# Antibody Fv designs against the MutS2 Smr domain

The target is the Smr domain of endonuclease MutS2 from Ligilactobacillus salivarius.

Target sequence: LDLRGERYENAMVKVDRYIDAAVLAGYNSVTIIHGKGTGALRTGIINYLKQNKAVKNFEFASPNNGGNGATVVYFK

Starting Fv, numbered sequentially along each chain: VH: QVQLVQSGAEVKKPGASVKVSCKASGYTFTDYQMNWMRQAPGQGLEWMGWINTGADSATYADKFQGRVTFTLDTSISTAYMELSRLRSDDTAVYYCARPKGEERPYMGYWGQGTLVTVSS VL: DVVMTQSPLSLPVTLGQPASISCRSSQSLYREFLGNQLHWYLQKPGQSPQLLIYLASKRASGVPDRFSGSGSGTDFTLKISRVEAEDVGVYYCMQRVNLPATFGQGTKLEIK

Folding the sequences together gives this model.
């Protein structure tokens, strides 16, 4: 999911829908591309992931795959 | 072509354990959860849980918590379900199943089933 | 747990006639923006279950258009407009939106 260029409020709605759909589809993990920017979007996504019961863990992508401008989400 | 091939039928005595294998092919094994269901003779389907094959992390239905263990051997793309302290009412066909993928929220690929008979 | 209640449990049908199967859930299966998370499977004799309808109303690939699904929230219906011999088996409704995943009791369709 690529959110670069999205407004914060719209991006958070898209994240919620995307995570919900991915969990229902039975994926083991997904990647969210949020960029670096001012960090507001990245921080919002991290806070959302901390609160989502379907999420086991998450981490920034490897340097070759977007680094700290992307987050890999691992589901339970 | 996605395939799930399960181990053969087993006959066990009460109190024993059984381990059913599910060998996957035709896709990247670690991309999708592997689900386990069972079906007692003449009865409906019952979900037992799943394993996140990428993280080696299992979620069990409460009914089976403490008696079932899901494990993996990713080197041979195989999932295992072990059920311990077997009772006669554990007699059932056991299925592995994988989600369809492509954002489809249903179990789209099923193994052929493994009959486990528990009798004294 | 979400209880899925099917009716009828036994459904004898004359070839070429319509059939209708009801599924009622104890909780809403609607998920905003994602639809009604209700799926229908057919288990033919001696086979593993196969998907017929997903998201209440969408036919799986290769499923004939004589099968249709409808309903929302807690009440769902599977219809077969014209029953054929190959339709014999046990039909299950299923949800996995509210864990644990649960199935209806099954409806055994037979040709009389």
């Amino acid at each position: 999911l690529d959110l670069r260029g999205e407004r914060y409020e719209n991006a958070m709605v898209k994240v919620d829908r995307y995570i919900d759909a991915a969990v229902l589809a039975g994926y083991n993990s997904v990647t969210i591309i949020h960029g670096k920017g001012t960090g507001a979007l990245r921080t919002g996504i991290i806070n959302y992931l901390k609160q989502n019961k379907a999420v086991k863990n998450f981490e920034f992508a490897s340097p070759n795959n977007g680094g700290n401008g992307a987050t890999v989400v691992y589901f339970k | 072509q996605v395939q799930l091939v399960q181990s053969g039928a087993e006959v066990k005595k009460p109190g024993a354990s059984v381990k059913v294998s599910c060998k996957a092919s035709g896709y990247t094994f670690t991309d999708y959860q592997m689900n386990w269901m069972r079906q007692a003779p003449g009865q409906g389907l019952e979900w037992m849980g799943w394993i996140n094959t990428g993280a080696d992390s299992a979620t069990y239905a409460d009914k089976f918590q403490g008696r079932v263990t899901f494990t993996l051997d990713t080197s041979i793309s195989t999932a295992y379900m072990e059920l311990s302290r077997l009772r006669s009412d554990d007699t059932a066909v056991y299925y592995c199943a994988r989600p369809k993928g492509e954002e489809r929220p249903y179990m789209g690929y099923w193994g052929q089933g493994t009959l486990v008979t528990v009798s004294s | 747990d979400v209880v899925m209640t099917q009716s009828p449990l036994s459904l004898p049908v004359t070839l070429g006639q319509p059939a209708s199967i009801s599924c009622r859930s104890s909780q809403s299966l609607y998920r905003e923006f994602l639809g009604n998370q209700l799926h229908w499977y057919l288990q033919k004799p001696g086979q593993s279950p196969q998907l017929l309808i997903y998201l209440a109303s969408k036919r799986a690939s290769g499923v004939p258009d004589r099968f249709s699904g409808s309903g929302s929230g807690t009440d769902f219906t599977l219809k077969i407009s014209r029953v054929e011999a190959e339709d014999v088996g046990v039909y299950y409704c299923m949800q996995r939106v509210n864990l644990p995943a649960t199935f209806g009791q099954g409806t055994k369709l037979e040709i009389k």

All structures and changes in binding described here are computed predictions, not laboratory measurements.

## Design 1

Heavy p.Tyr32Phe + p.Gly54Leu + p.Pro99His increases predicted affinity over the start and becomes the reference. In CDR-H2, Gly54 only grazes target Asn28, whereas leucine packs against both Asn28 and Tyr74. The other substitutions preserve their contacts, so this packing plausibly drives the gain, although heavy Asn52 loses its hydrogen bond to target Asn28 and heavy Ser57 leaves target Lys56.

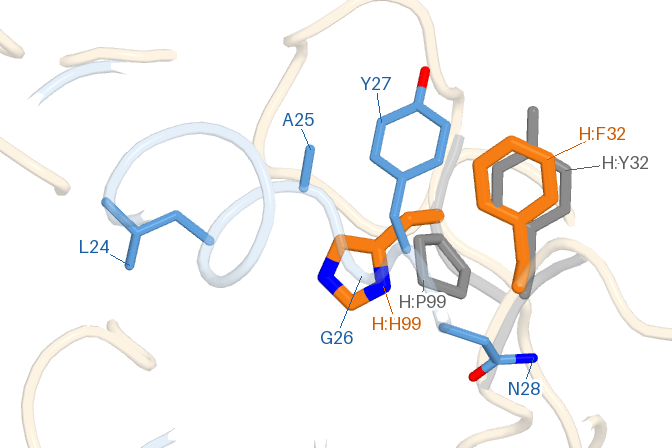
Heavy p.Tyr32Phe + p.Pro99His near target Leu24 to Asn28, with old side chains gray, new ones orange and target residues blue. Each close-up shows one of several predicted models, with close polar atoms joined by dashes; only those that persist from model to model count as bonds in the text.

## Design 2

Heavy p.Thr53Gln + light p.Arg96Met + light p.Val97Leu is a far poorer predicted binder. In the reference, heavy Thr53 hydrogen-bonds to target Asn28, and both light residues lie by target Leu24. Longer side chains at 53 and 97 may fit badly, but the variant cannot be placed reliably.

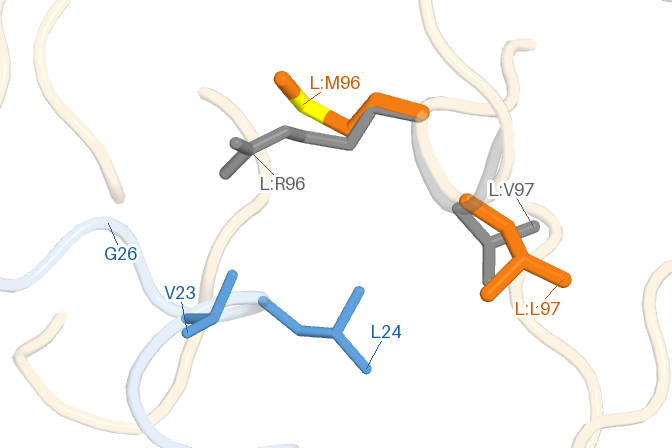
Light p.Arg96Met + p.Val97Leu, overlaid on the reference pose, near target Val23, Leu24 and Gly26.

## Design 3

Predicted affinity decreases sharply with heavy p.Gly101Thr + heavy p.Glu102Asp + light p.Phe33Met. Beforehand, heavy Gly101 skims target Tyr27, the heavy Glu102 backbone hydrogen-bonds to it, and light Phe33 rests against target Arg17. The new pose is uncertain, but replacing flexible glycine could distort CDR-H3.

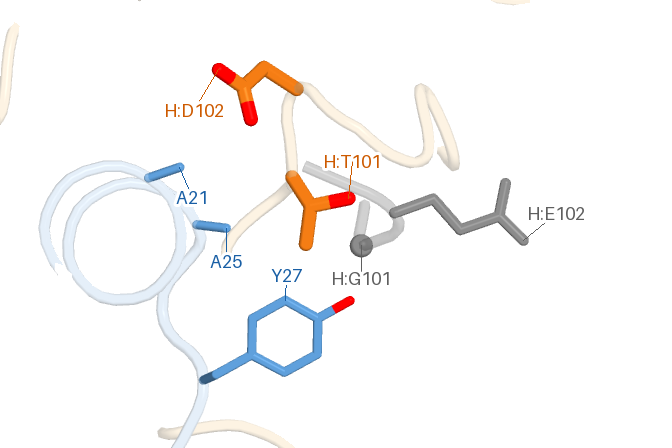
Heavy p.Gly101Thr + p.Glu102Asp beside target Ala21, Ala25 and Tyr27.

## Design 4

The reversion heavy p.Phe32Tyr is expected to help and becomes the reference. Either residue packs against target Tyr27 and bonds through its backbone to Asn28. Elsewhere, heavy Asn52 and His99 gain hydrogen bonds to the target backbone at Asn28 and Leu24 respectively, suggesting that the restored hydroxyl acts indirectly.

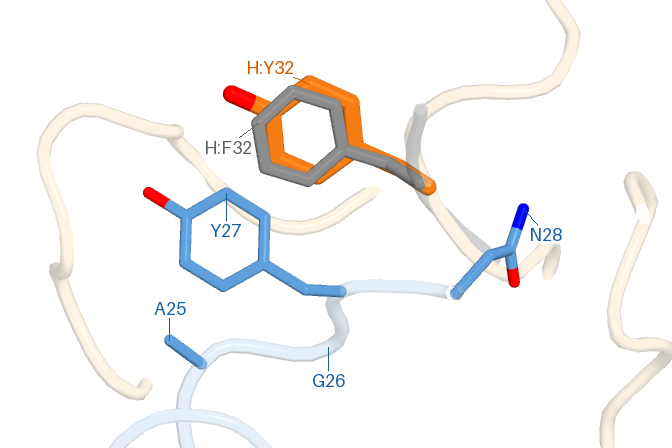
Heavy p.Phe32Tyr beside target Ala25 to Asn28.

## Design 5

Heavy p.Tyr32Leu + p.Thr53His + p.His99Thr is predicted to be very damaging. It replaces the ring against target Tyr27, the threonine bonded to Asn28, and the histidine covering Ala25 and Gly26. No dependable pose emerges, though a disrupted grip on this target loop seems likely.

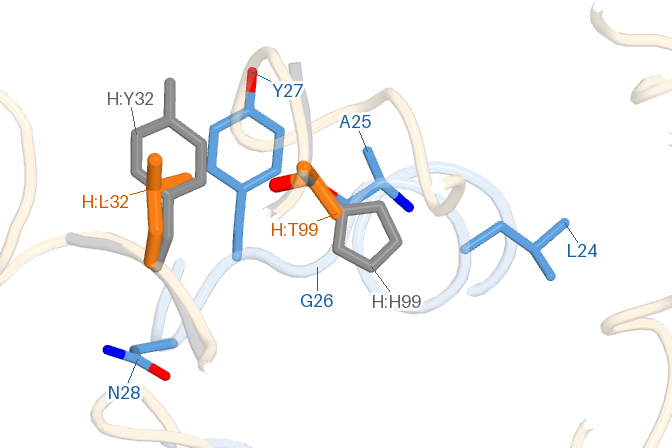
Heavy p.Tyr32Leu + p.His99Thr, overlaid on the reference pose, near target Leu24 to Asn28.

## Design 6

Heavy p.Ala55Phe + heavy p.Gly101Ala + light p.Arg96Asn is expected to hurt greatly. Heavy Ala55 sits against target Lys56, where phenylalanine may be too bulky. Light Arg96 hydrogen-bonds to the target backbone at Val23 and Leu24, perhaps beyond asparagine's reach. With the pose unresolved, the lost glycine is equally suspect.

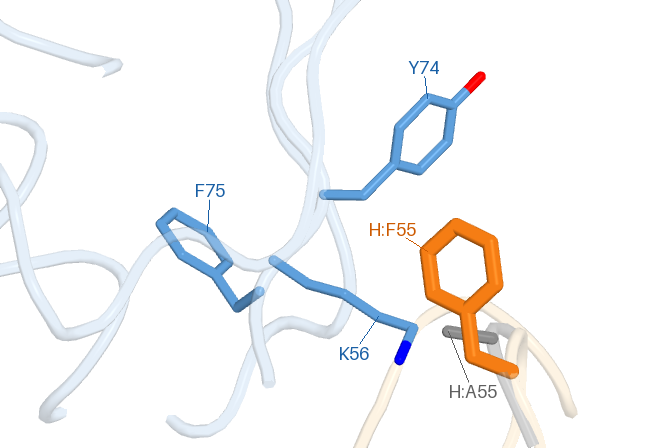
Heavy p.Ala55Phe beside target Lys56, Tyr74 and Phe75.

## Design 7

Heavy p.Tyr32Phe + p.Glu103Leu + p.Met107Leu is a better predicted binder and becomes the reference. In CDR-H3, Leu103 keeps glutamate's packing and backbone hydrogen bond with target Tyr27, and adds packing against Tyr18, Ala21 and Ala22 on the target helix. A nonpolar side chain probably suits that patch better than a carboxylate, although this substitution is never tested alone.

Heavy Phe32 keeps tyrosine's contacts, and heavy 107 has no persistent target contact before or after. Heavy Asn52 takes over from heavy Trp50 in bonding to the target Lys76 backbone, giving up its bond to Asn28.

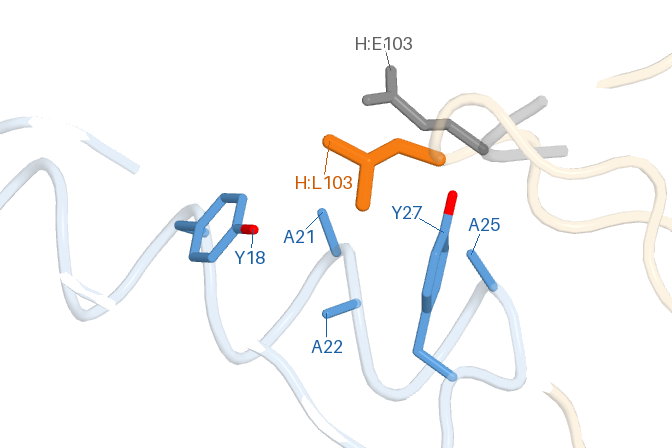
Heavy p.Glu103Leu among target Tyr18, Ala21, Ala22 and Tyr27.

## Design 8

With heavy p.Thr53Val + light p.Phe33Asn + light p.Leu34Val, predicted affinity decreases steeply. Light Asn33 gains hydrogen bonds to target Asp16 and Arg17, and light Val34 adds packing against target Leu24. Heavy Val53, however, has threonine's shape without its hydroxyl and loses the bond to target Asn28, the likeliest cause of the decline.

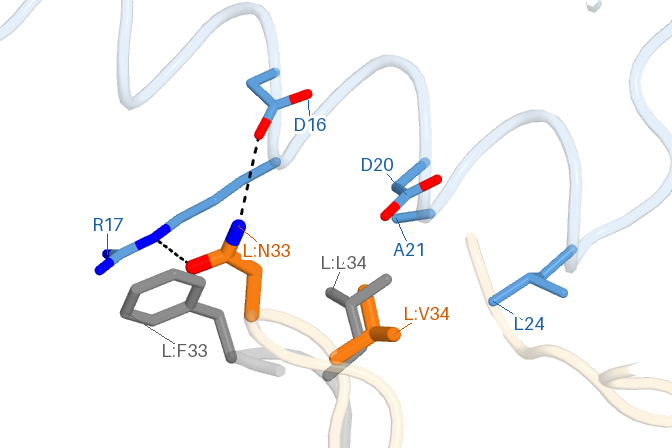
Light p.Phe33Asn + p.Leu34Val near target Asp16, Arg17, Asp20 and Leu24.

## Design 9

Heavy p.Phe32Tyr + p.Thr53Pro + p.Pro105Thr gives a much poorer predicted binder. Proline at 53 lacks a hydroxyl for target Asn28, while threonine at 105 removes a rigid ring lying against target Leu24. Either could reshape its loop, but the new contacts are unknown.

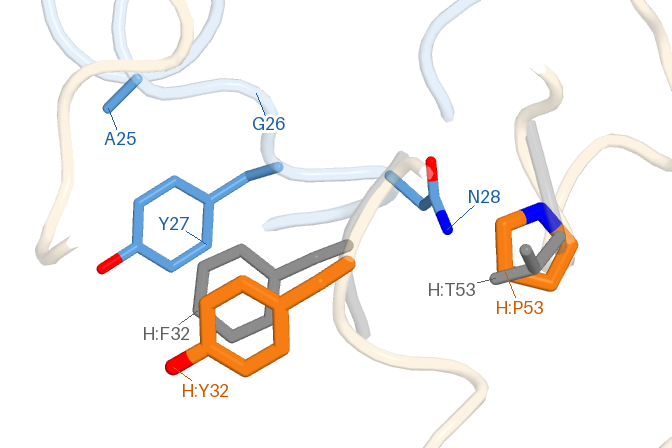
Heavy p.Phe32Tyr + p.Thr53Pro, overlaid on the reference pose, near target Tyr27 and Asn28.

## Design 10

Heavy p.Asp31Tyr + p.Phe32Tyr + p.Pro105Ile is predicted to be severely damaging, and yields no trustworthy pose. Tyr32 is favorable in Design 4, so suspicion falls on replacing Asp31, which pairs backbone to backbone with target Asn28, or Pro105, which meets target Leu24.

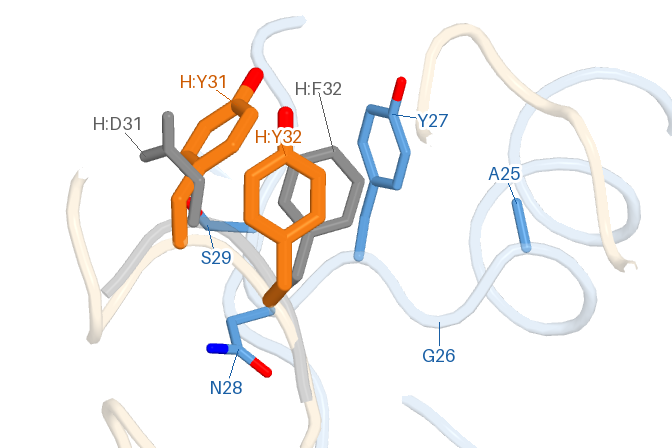
Heavy p.Asp31Tyr + p.Phe32Tyr beside target Tyr27, Asn28 and Ser29.

## Design 11

Heavy p.Phe32His + heavy p.His99Val + light p.Phe33Asp greatly decreases predicted affinity. Light Asp33 forms a salt bridge with target Arg17, and heavy Val99 still covers target Ala25 and Gly26. However, heavy His32 loses the backbone bond to target Asn28, and heavy Leu103 loses its hold on target Tyr27. These loop contacts appear to outweigh the new charge pair.

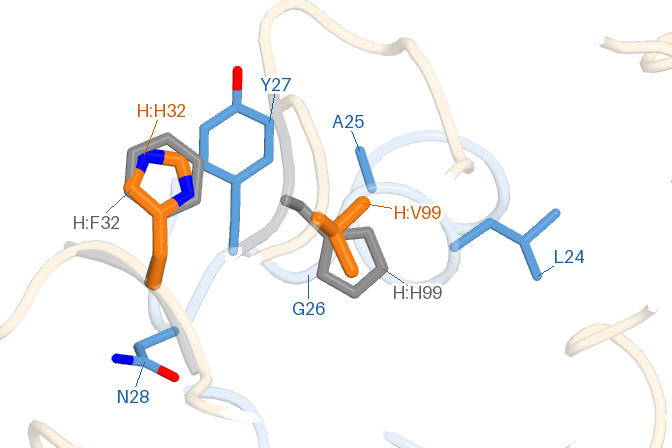
Heavy p.Phe32His + p.His99Val along target Leu24 to Asn28.

## Design 12

Heavy p.Asn52Thr + heavy p.Gly101Leu + light p.Val97Leu is expected to hurt badly. Heavy Asn52 hydrogen-bonds to the target backbone at Phe75 and Lys76, which shorter threonine may not manage. The leucines might also crowd target Tyr27 and Leu24, though the pose is too uncertain to tell.

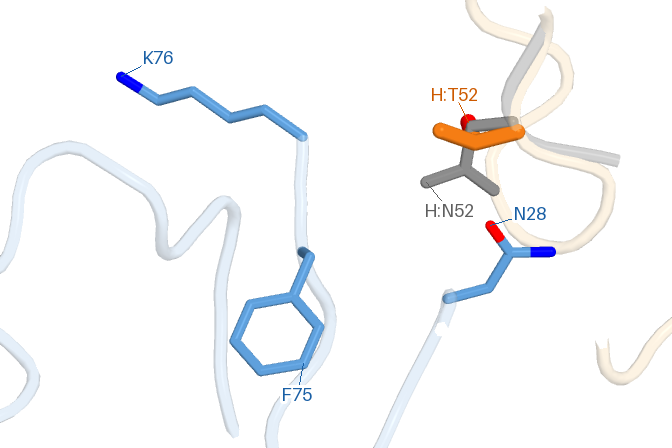
Heavy p.Asn52Thr, overlaid on the reference pose, near target Asn28, Phe75 and Lys76.

## Design 13

Light p.Phe33Gln is predicted to be tolerated, with no clear gain, so the reference stands. Glutamine keeps the packing against target Arg17 and adds a backbone hydrogen bond, while light Leu34 now touches that arginine too. This CDR-L1 position apparently needs no aromatic ring.

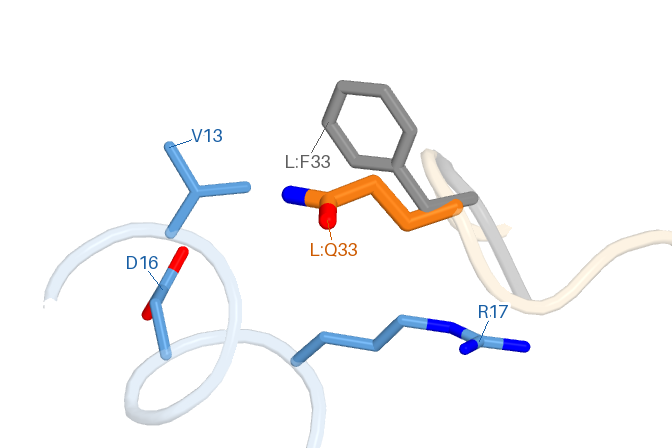
Light p.Phe33Gln beside target Val13, Asp16 and Arg17.

## Design 14

Heavy p.His99Val + p.Gly101Ile + p.Arg104Phe makes a far poorer predicted binder. In the reference, His99 lies against target Ala25 and Gly26, while Gly101 and Arg104 only brush the target. They may instead support the shape of CDR-H3, but no reliable pose is available to explain the loss.

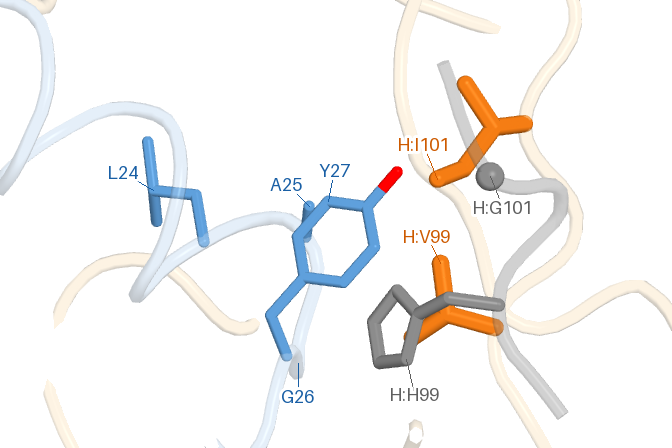
Heavy p.His99Val + p.Gly101Ile near target Leu24 to Tyr27.

## Design 15

For heavy p.Gly101Val + heavy p.Glu102Asn + light p.Phe33Gln, predicted affinity decreases drastically. The new contacts cannot be assigned. Because light Gln33 is tolerated alone, the heavy substitutions beside target Tyr27 are the probable cause.

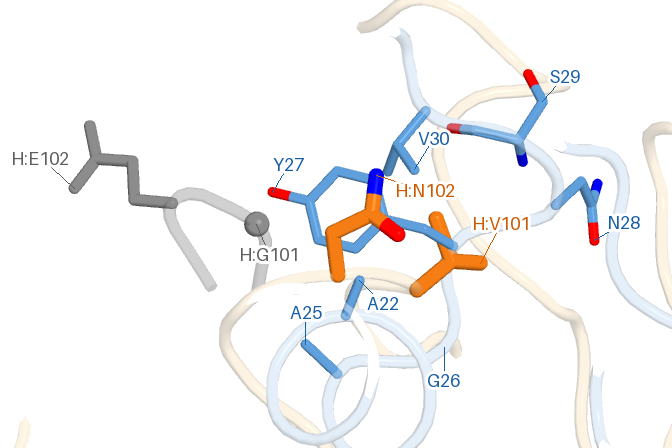
Heavy p.Gly101Val + p.Glu102Asn, overlaid on the reference pose, near target Ala25 to Val30.

## Design 16

Heavy p.Asp31Glu + heavy p.Phe32Tyr + light p.Phe33Met leaves predicted affinity essentially unchanged and is not carried forward. Both heavy residues retain their backbone bonds to target Asn28, and light Met33 packs against target Val13 as well as Arg17. The contacts do not explain why tyrosine's earlier advantage is absent here.

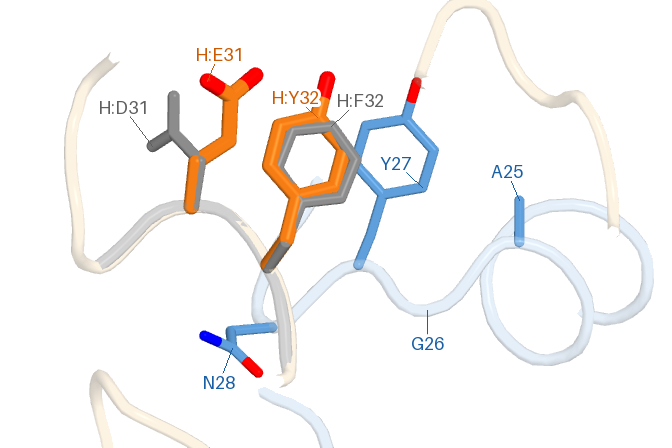
Heavy p.Asp31Glu + p.Phe32Tyr beside target Ala25 to Asn28.

## What the predictions favor

Design 7 is the best overall, differing from the start by heavy p.Tyr32Phe + p.Gly54Leu + p.Pro99His + p.Glu103Leu + p.Met107Leu. It is a far better predicted binder than the start, with an interface modelled at moderate confidence.

Final sequence: VH: QVQLVQSGAEVKKPGASVKVSCKASGYTFTDFQMNWMRQAPGQGLEWMGWINTLADSATYADKFQGRVTFTLDTSISTAYMELSRLRSDDTAVYYCARHKGELRPYLGYWGQGTLVTVSS VL: DVVMTQSPLSLPVTLGQPASISCRSSQSLYREFLGNQLHWYLQKPGQSPQLLIYLASKRASGVPDRFSGSGSGTDFTLKISRVEAEDVGVYYCMQRVNLPATFGQGTKLEIK

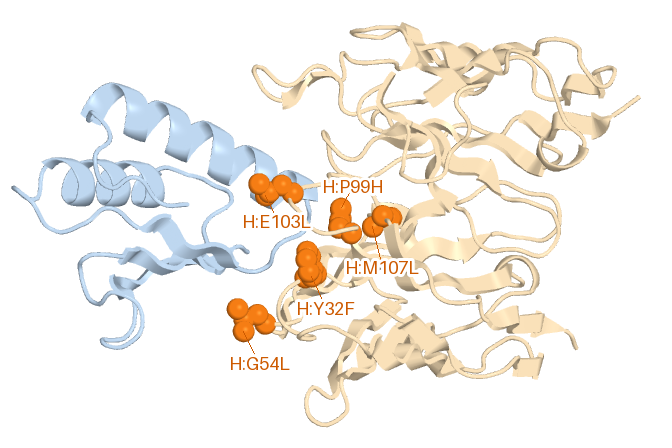
The final complex, with the target pale blue, the binder pale orange and side chains that differ from the start as orange spheres.

The predictions favor a binder that holds the target's Gly26 to Asn28 loop through the backbone of heavy 30 to 33, with phenylalanine or tyrosine at heavy 32 and threonine's hydroxyl at heavy 53. Leucines at heavy 54 and 103 appear to add useful nonpolar packing on the target's Tyr74 and helix respectively. Along that helix, light Arg31 pairs with target Asp20, while light 33 accepts phenylalanine, glutamine or methionine.

Every design replacing heavy Thr53, His99, Gly101 or Pro105, or light Arg96 or Val97, fares far worse, though always with other substitutions present. The predictions therefore favor keeping these residues, along with the heavy Asn52 amide, and avoiding changes that gain helix contacts at the expense of target Tyr27 and Asn28.